Engineer: The target is the DUF3052 domain-containing protein from Propioniciclava sinopodophylli: MGFEPGQIIQELGWDTDVDESLRDAVMDAIDADLVEDALEAVDAVLLWWREEDGDVGDGLVDALRDLSSTGHIWLMTPKVGRDGYVEPADIAEGTATAGLVLASPASVSREWQAQRIVRPRAGKR

The starting minibinder has 67 residues: SESEERKRRLLEEYEEKKEEYEEALRRFREAEEEGDEDADEFERAAERAYFAELEAYQEYRRALAAQ

Where do they meet?

Analyst: Mainly the binder's second helix lies across the target's Lys79–Glu87 loop, helical residues from Pro88 to Ala96, and a patch around Leu102, Pro105 and Gln113. Every structure and binding effect here is computed rather than measured.

Engineer: The first round is A65L, at a binder position without steady target contact. What would you anticipate?

Analyst: Essentially no change in predicted binding. Leucine finds no lasting partner either.

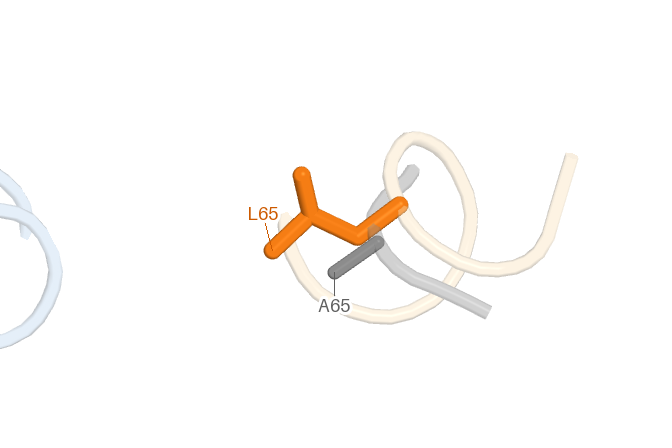
A65L, with no target residue near enough to draw; close-ups show old side chains gray, new ones orange and target residues blue. In every panel, a dashed line is a polar contact in that particular model; the discussion ignores those that don't recur across predictions.

Engineer: Binder Arg61 touches target Ala96 and forms a salt bridge with Glu93. Would R61Y improve our hit?

Analyst: No, a predicted setback. Tyrosine keeps only Ala96, and binder Tyr57 loses its hydrogen bond to Glu93. The rigid ring may fit poorly.

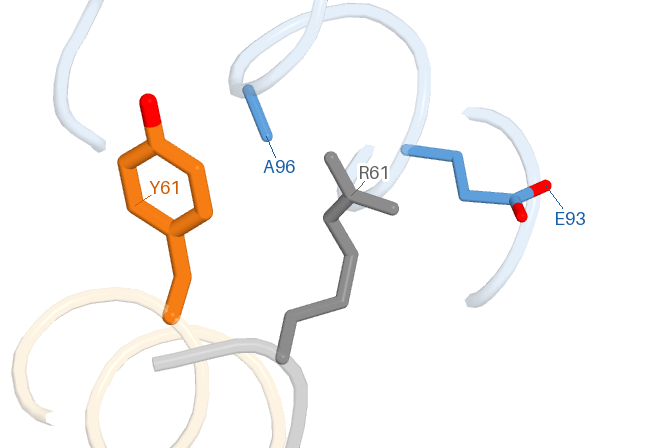
R61Y with target Glu93 and Ala96.

Engineer: Binder Glu53 rests on target Pro88. Does E53R strengthen binding?

Analyst: No, predicted binding gets far weaker. No reliable complex emerges, leaving the cause unclear.

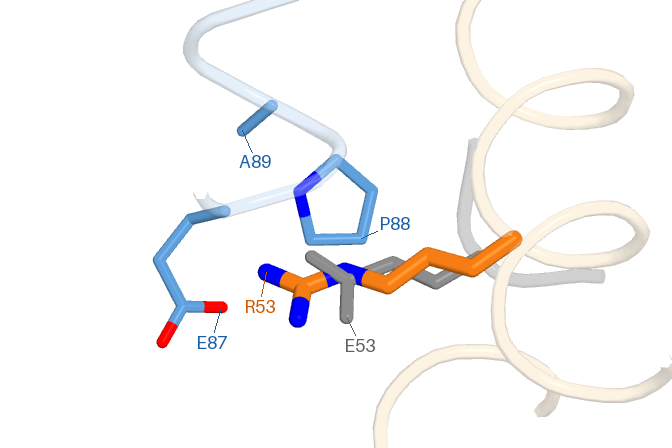
E53R with target Glu87, Pro88 and Ala89.

Engineer: What about E47D? Binder Glu47 forms a salt bridge with target Lys79.

Analyst: A steep predicted decline, with no dependable placement of the binder. Aspartate keeps the charge but may lack the reach.

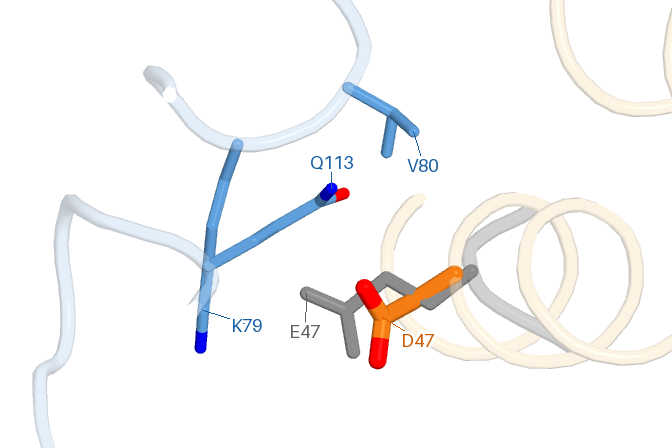
E47D with target Lys79, Val80 and Gln113.

Engineer: Binder Phe51 lies against target Pro105 and Gln113. Would F51I be a step up?

Analyst: No, a predicted step back. Isoleucine retains only Pro105, suggesting that a flat ring covers this patch better.

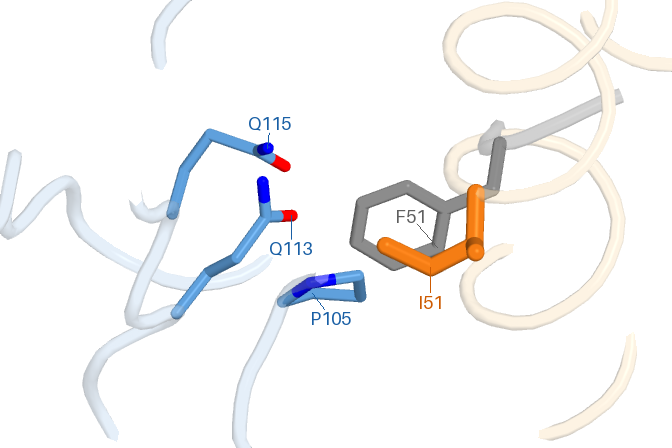
F51I with target Pro105, Gln113 and Gln115.

Engineer: Binder Tyr50 touches target Val80, Val86, Glu87, Pro88 and Gln113, hydrogen-bonding to Gln113 and the Val86 backbone. Does Y50R tighten binding?

Analyst: No, it is predicted to be far weaker, without a convincing pose. A long, charged side chain probably suits this partly nonpolar spot badly.

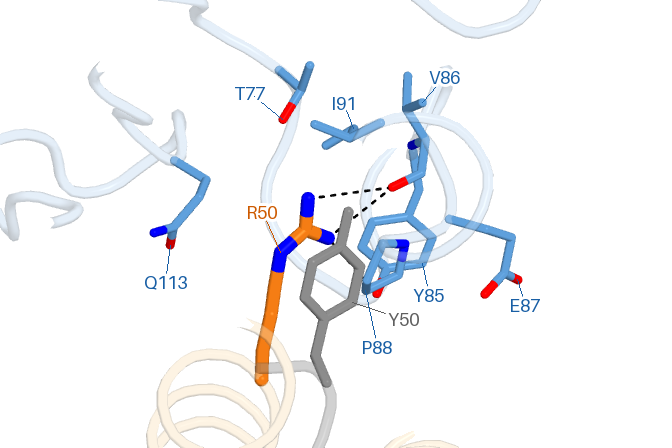
Y50R with target residues including Val86, Pro88 and Gln113.

Engineer: What do you expect from F51W+R61L, changing the binder's contacts with Pro105 and Gln113, and with Glu93 and Ala96?

Analyst: About the same predicted binding. Tryptophan adds target Gln115, while leucine trades the salt bridge for packing against Ala92 and Glu93. Their effects could be small or opposed.

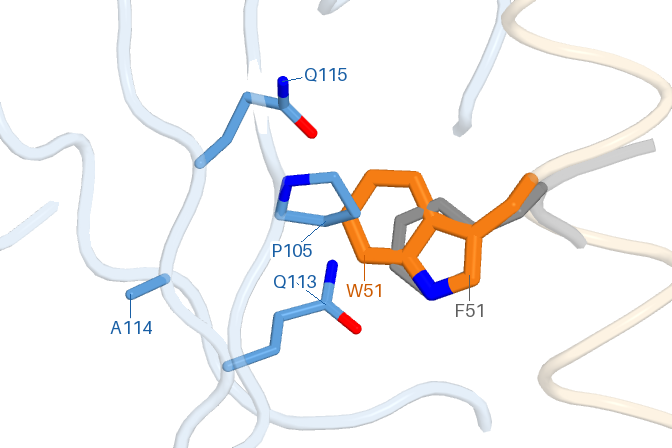
F51W with target Pro105, Gln113, Ala114 and Gln115.

Engineer: Would R61L alone, replacing that same Glu93 salt bridge, beat the starting design?

Analyst: Yes, a predicted improvement, and it becomes the reference. Leucine again meets target Ala92 and Glu93, so compact nonpolar packing seems worth more than the charge pair. Tryptophan apparently cancels this gain in the previous round.

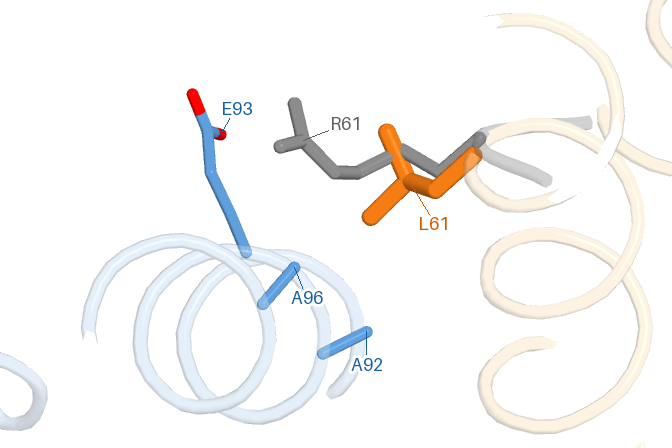
R61L with target Ala92, Glu93 and Ala96.

Engineer: In this reference, binder Glu47 leans on target Val80. Does E47M strengthen binding?

Analyst: No, modelled binding weakens. Methionine touches target Lys79 but cannot complement its charge. Together with aspartate's result, that suggests both length and charge matter.

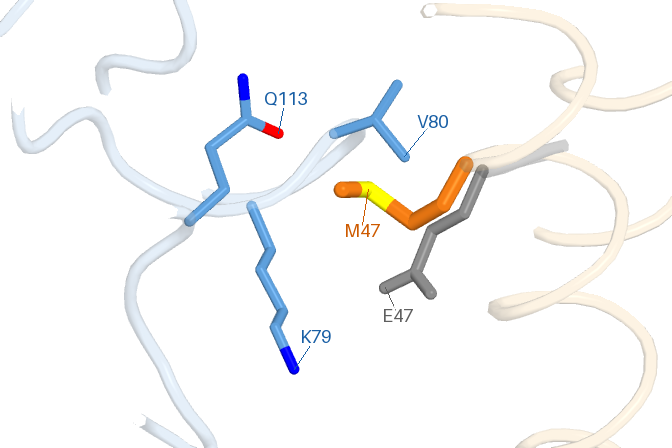
E47M with target Lys79, Val80 and Gln113.

Engineer: Binder Glu43 pairs with target Arg82, and binder Gln58 touches Leu102. What would E43R+Q58E do?

Analyst: Essentially nothing to predicted binding. The new residues hydrogen-bond to the target backbone at Val80 and Leu102 respectively, perhaps offsetting a salt bridge replaced by neighboring positive charges.

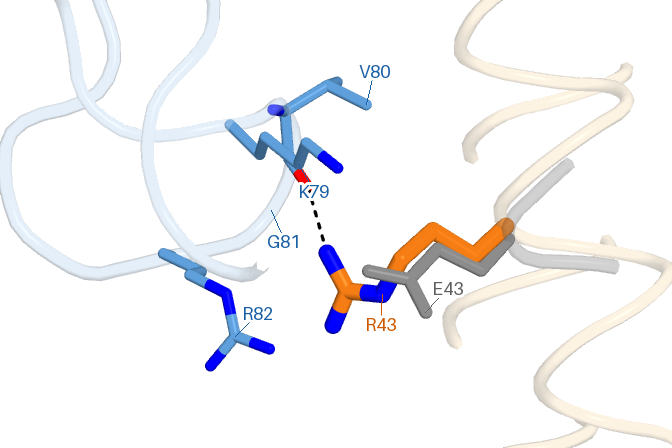
E43R with target Lys79, Val80, Gly81 and Arg82.

Engineer: Binder Arg62 has no persistent target contact. Would R62F improve on the reference?

Analyst: Yes, predicted binding improves, and the mutation stays. The ring reaches target Val101, plausibly extending the nonpolar interface, and binder Gln58 gains a hydrogen bond to Leu102's backbone.

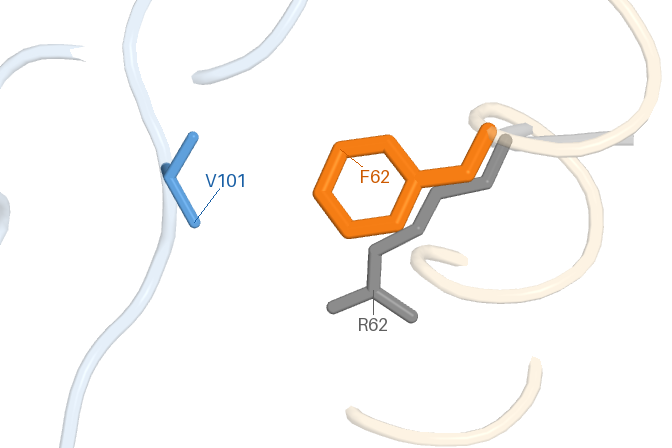
R62F with target Val101.

Engineer: Does E53K, at the binder's Pro88 contact, strengthen binding?

Analyst: No, predicted binding falls sharply. Lysine still touches Pro88, so the contacts don't explain it. Given arginine's result, positive charge looks unwelcome here.

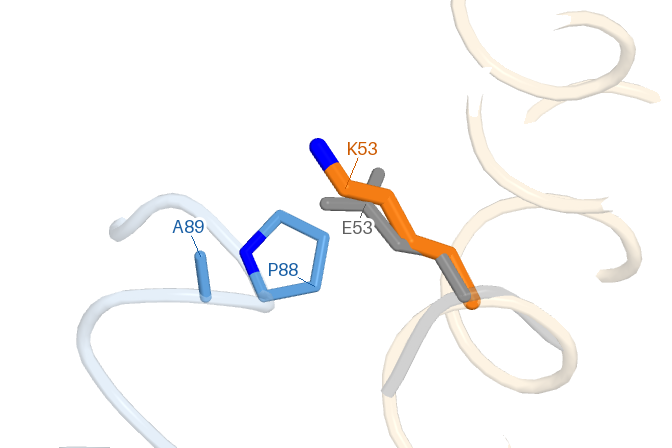
E53K with target Pro88 and Ala89.

Engineer: What about Y50R+F62M, replacing the binder's rings at Val80 and Pro88, and at Val101?

Analyst: A large predicted decline, with no trustworthy complex. Y50R does likewise alone, so this says little about methionine.

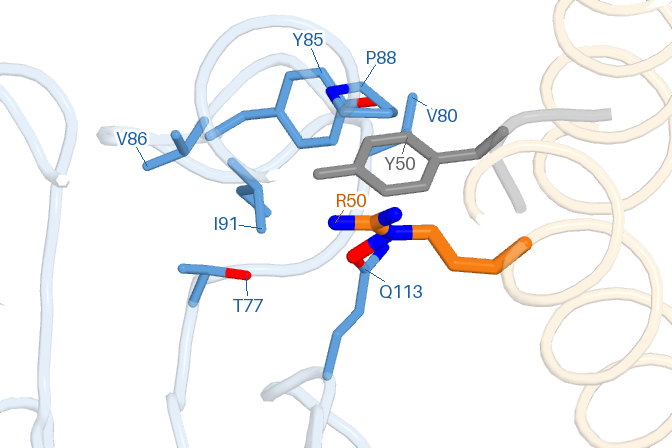
Y50R with target residues including Val80, Pro88 and Gln113.

Engineer: Binder Leu54 touches target Pro88, Ile91, Ala92 and Leu102, while Gln58 packs against and hydrogen-bonds to Leu102. Would L54A+Q58A advance our hit?

Analyst: Yes, a predicted improvement, and both carry forward. Ala54 keeps just Pro88, Ala58 still touches Leu102, and binder Phe62 leaves Val101. Small, helix-favoring residues may let the binder settle better, though neither mutation can be credited separately.

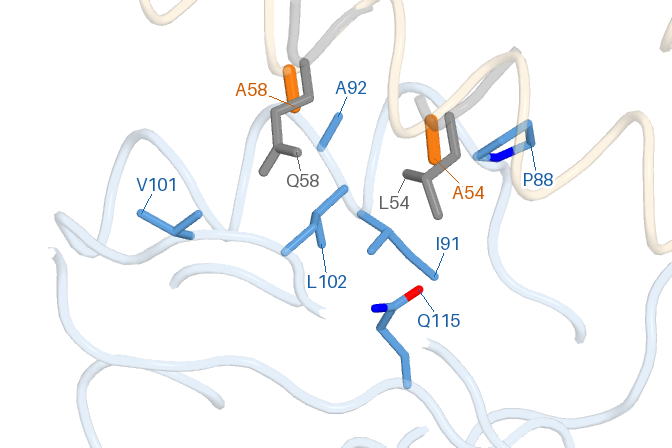
L54A+Q58A with target residues including Pro88, Ala92 and Leu102.

Engineer: Binder Arg29 grazes target Gly81 and Tyr85, and Phe51 still covers Pro105 and Gln113. Does R29Y+F51Y strengthen binding?

Analyst: No, it is much weaker in the prediction. Tyr51 keeps those contacts and Tyr29 only skims the loop, but binder Tyr21 loses Val80 and its hydrogen bond to Glu87. Either mutation might disturb that region.

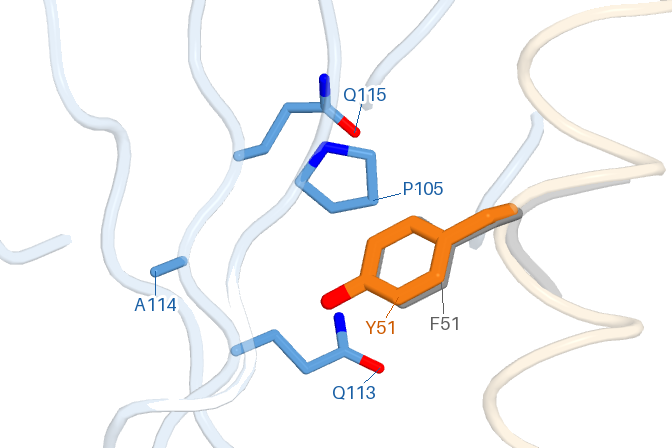
F51Y with target Pro105, Gln113, Ala114 and Gln115.

Engineer: And R29W+F51L, at those same two contacts?

Analyst: A severe predicted decline, without a credible pose. Losing the ring at 51 may contribute, as with isoleucine, but tryptophan could also be responsible.

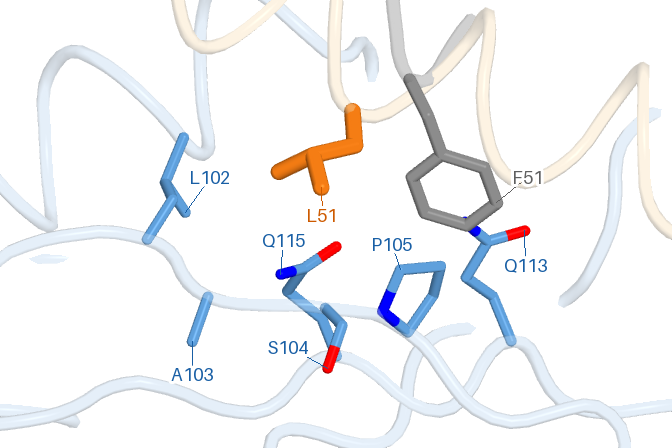
F51L with target residues including Pro105, Gln113 and Gln115.

Engineer: Would E53Y, again facing target Pro88, improve the reference?

Analyst: No, it is a lateral move in the prediction, so Glu53 stays. Tyrosine adds target Ala89. Evidently this position needs no negative charge and can accept bulk.

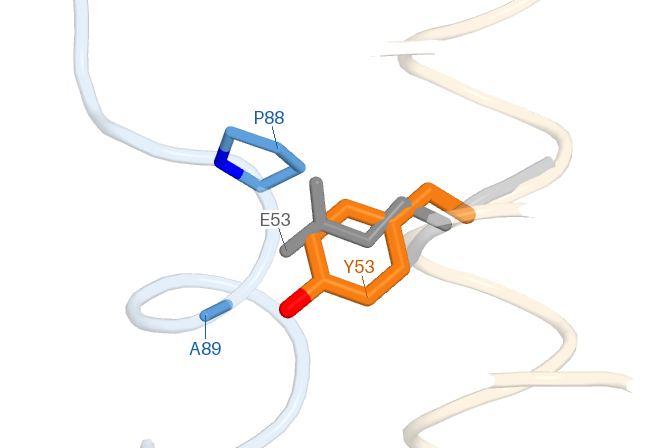
E53Y with target Pro88 and Ala89.

Engineer: Binder Glu32 lacks steady contact, while Tyr50 spans target Val80, Val86 through Pro88, Ile91 and Gln113. Does E32R+Y50S strengthen binding?

Analyst: Yes, predicted binding strengthens, and both are kept. Arg32 hydrogen-bonds to the target's Gly81 backbone. Ser50 touches Val80 and Pro88 and hydrogen-bonds to Gln113. Binder Phe28 and Arg29 now engage Gly81 and Tyr85, so the smaller serine may let the first helix approach, though the two mutations' contributions remain entangled.

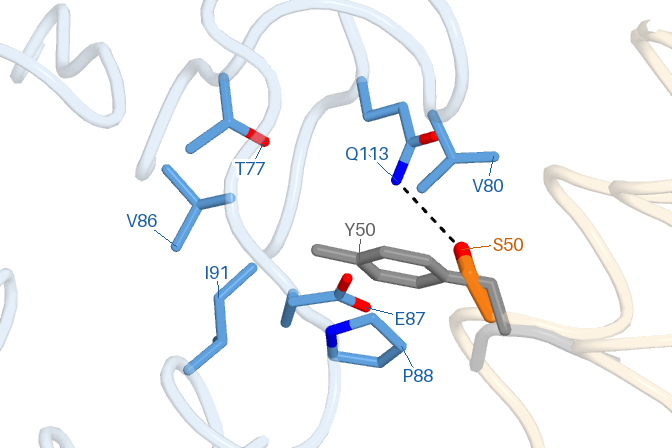
Y50S with target residues including Val80, Pro88 and Gln113.

Engineer: Which design is best overall?

Analyst: That one, combining E32R+Y50S+L54A+Q58A+R61L+R62F, with far better predicted binding than the start and a confidently modelled interface: SESEERKRRLLEEYEEKKEEYEEALRRFREAREEGDEDADEFERAAERASFAEAEAYAEYLFALAAQ

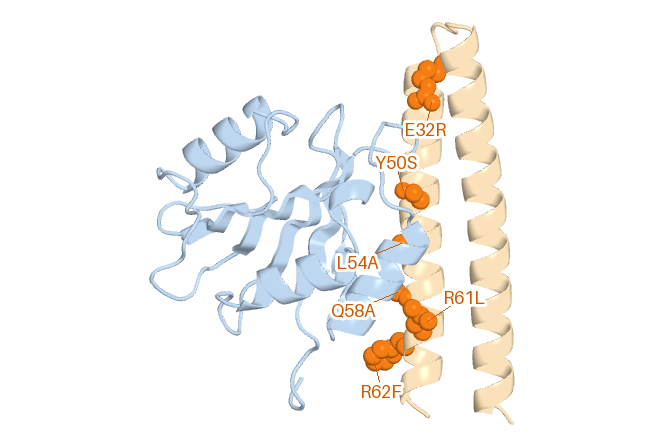
The final complex, with the target pale blue, the binder pale orange and side chains differing from the start as orange spheres.

Engineer: So what does this target want from a binder?

Analyst: The predictions favor both helices gripping the target's Lys79–Glu87 loop. Binder Tyr21 and Leu25 cover Val80, Phe28 and Arg32 meet Gly81, Arg29 bonds to Tyr85, and glutamates at 43 and 47 pair with Arg82 and Lys79.

Further along, they favor phenylalanine at binder position 51 over target Pro105 and Gln113, Tyr57 over Ala89 and Ala92, and leucine at 61 against Glu93. Small residues suit 50, 54 and 58, although that evidence comes from paired mutations. Phenylalanine at 62 helps when introduced, but its Val101 contact does not last.

They disfavor positive charge at binder position 53, arginine at 50, a shorter or uncharged replacement at 47, isoleucine at 51, tyrosine at 61, and changing 29 and 51 together. More contacts alone do not ensure better predicted binding.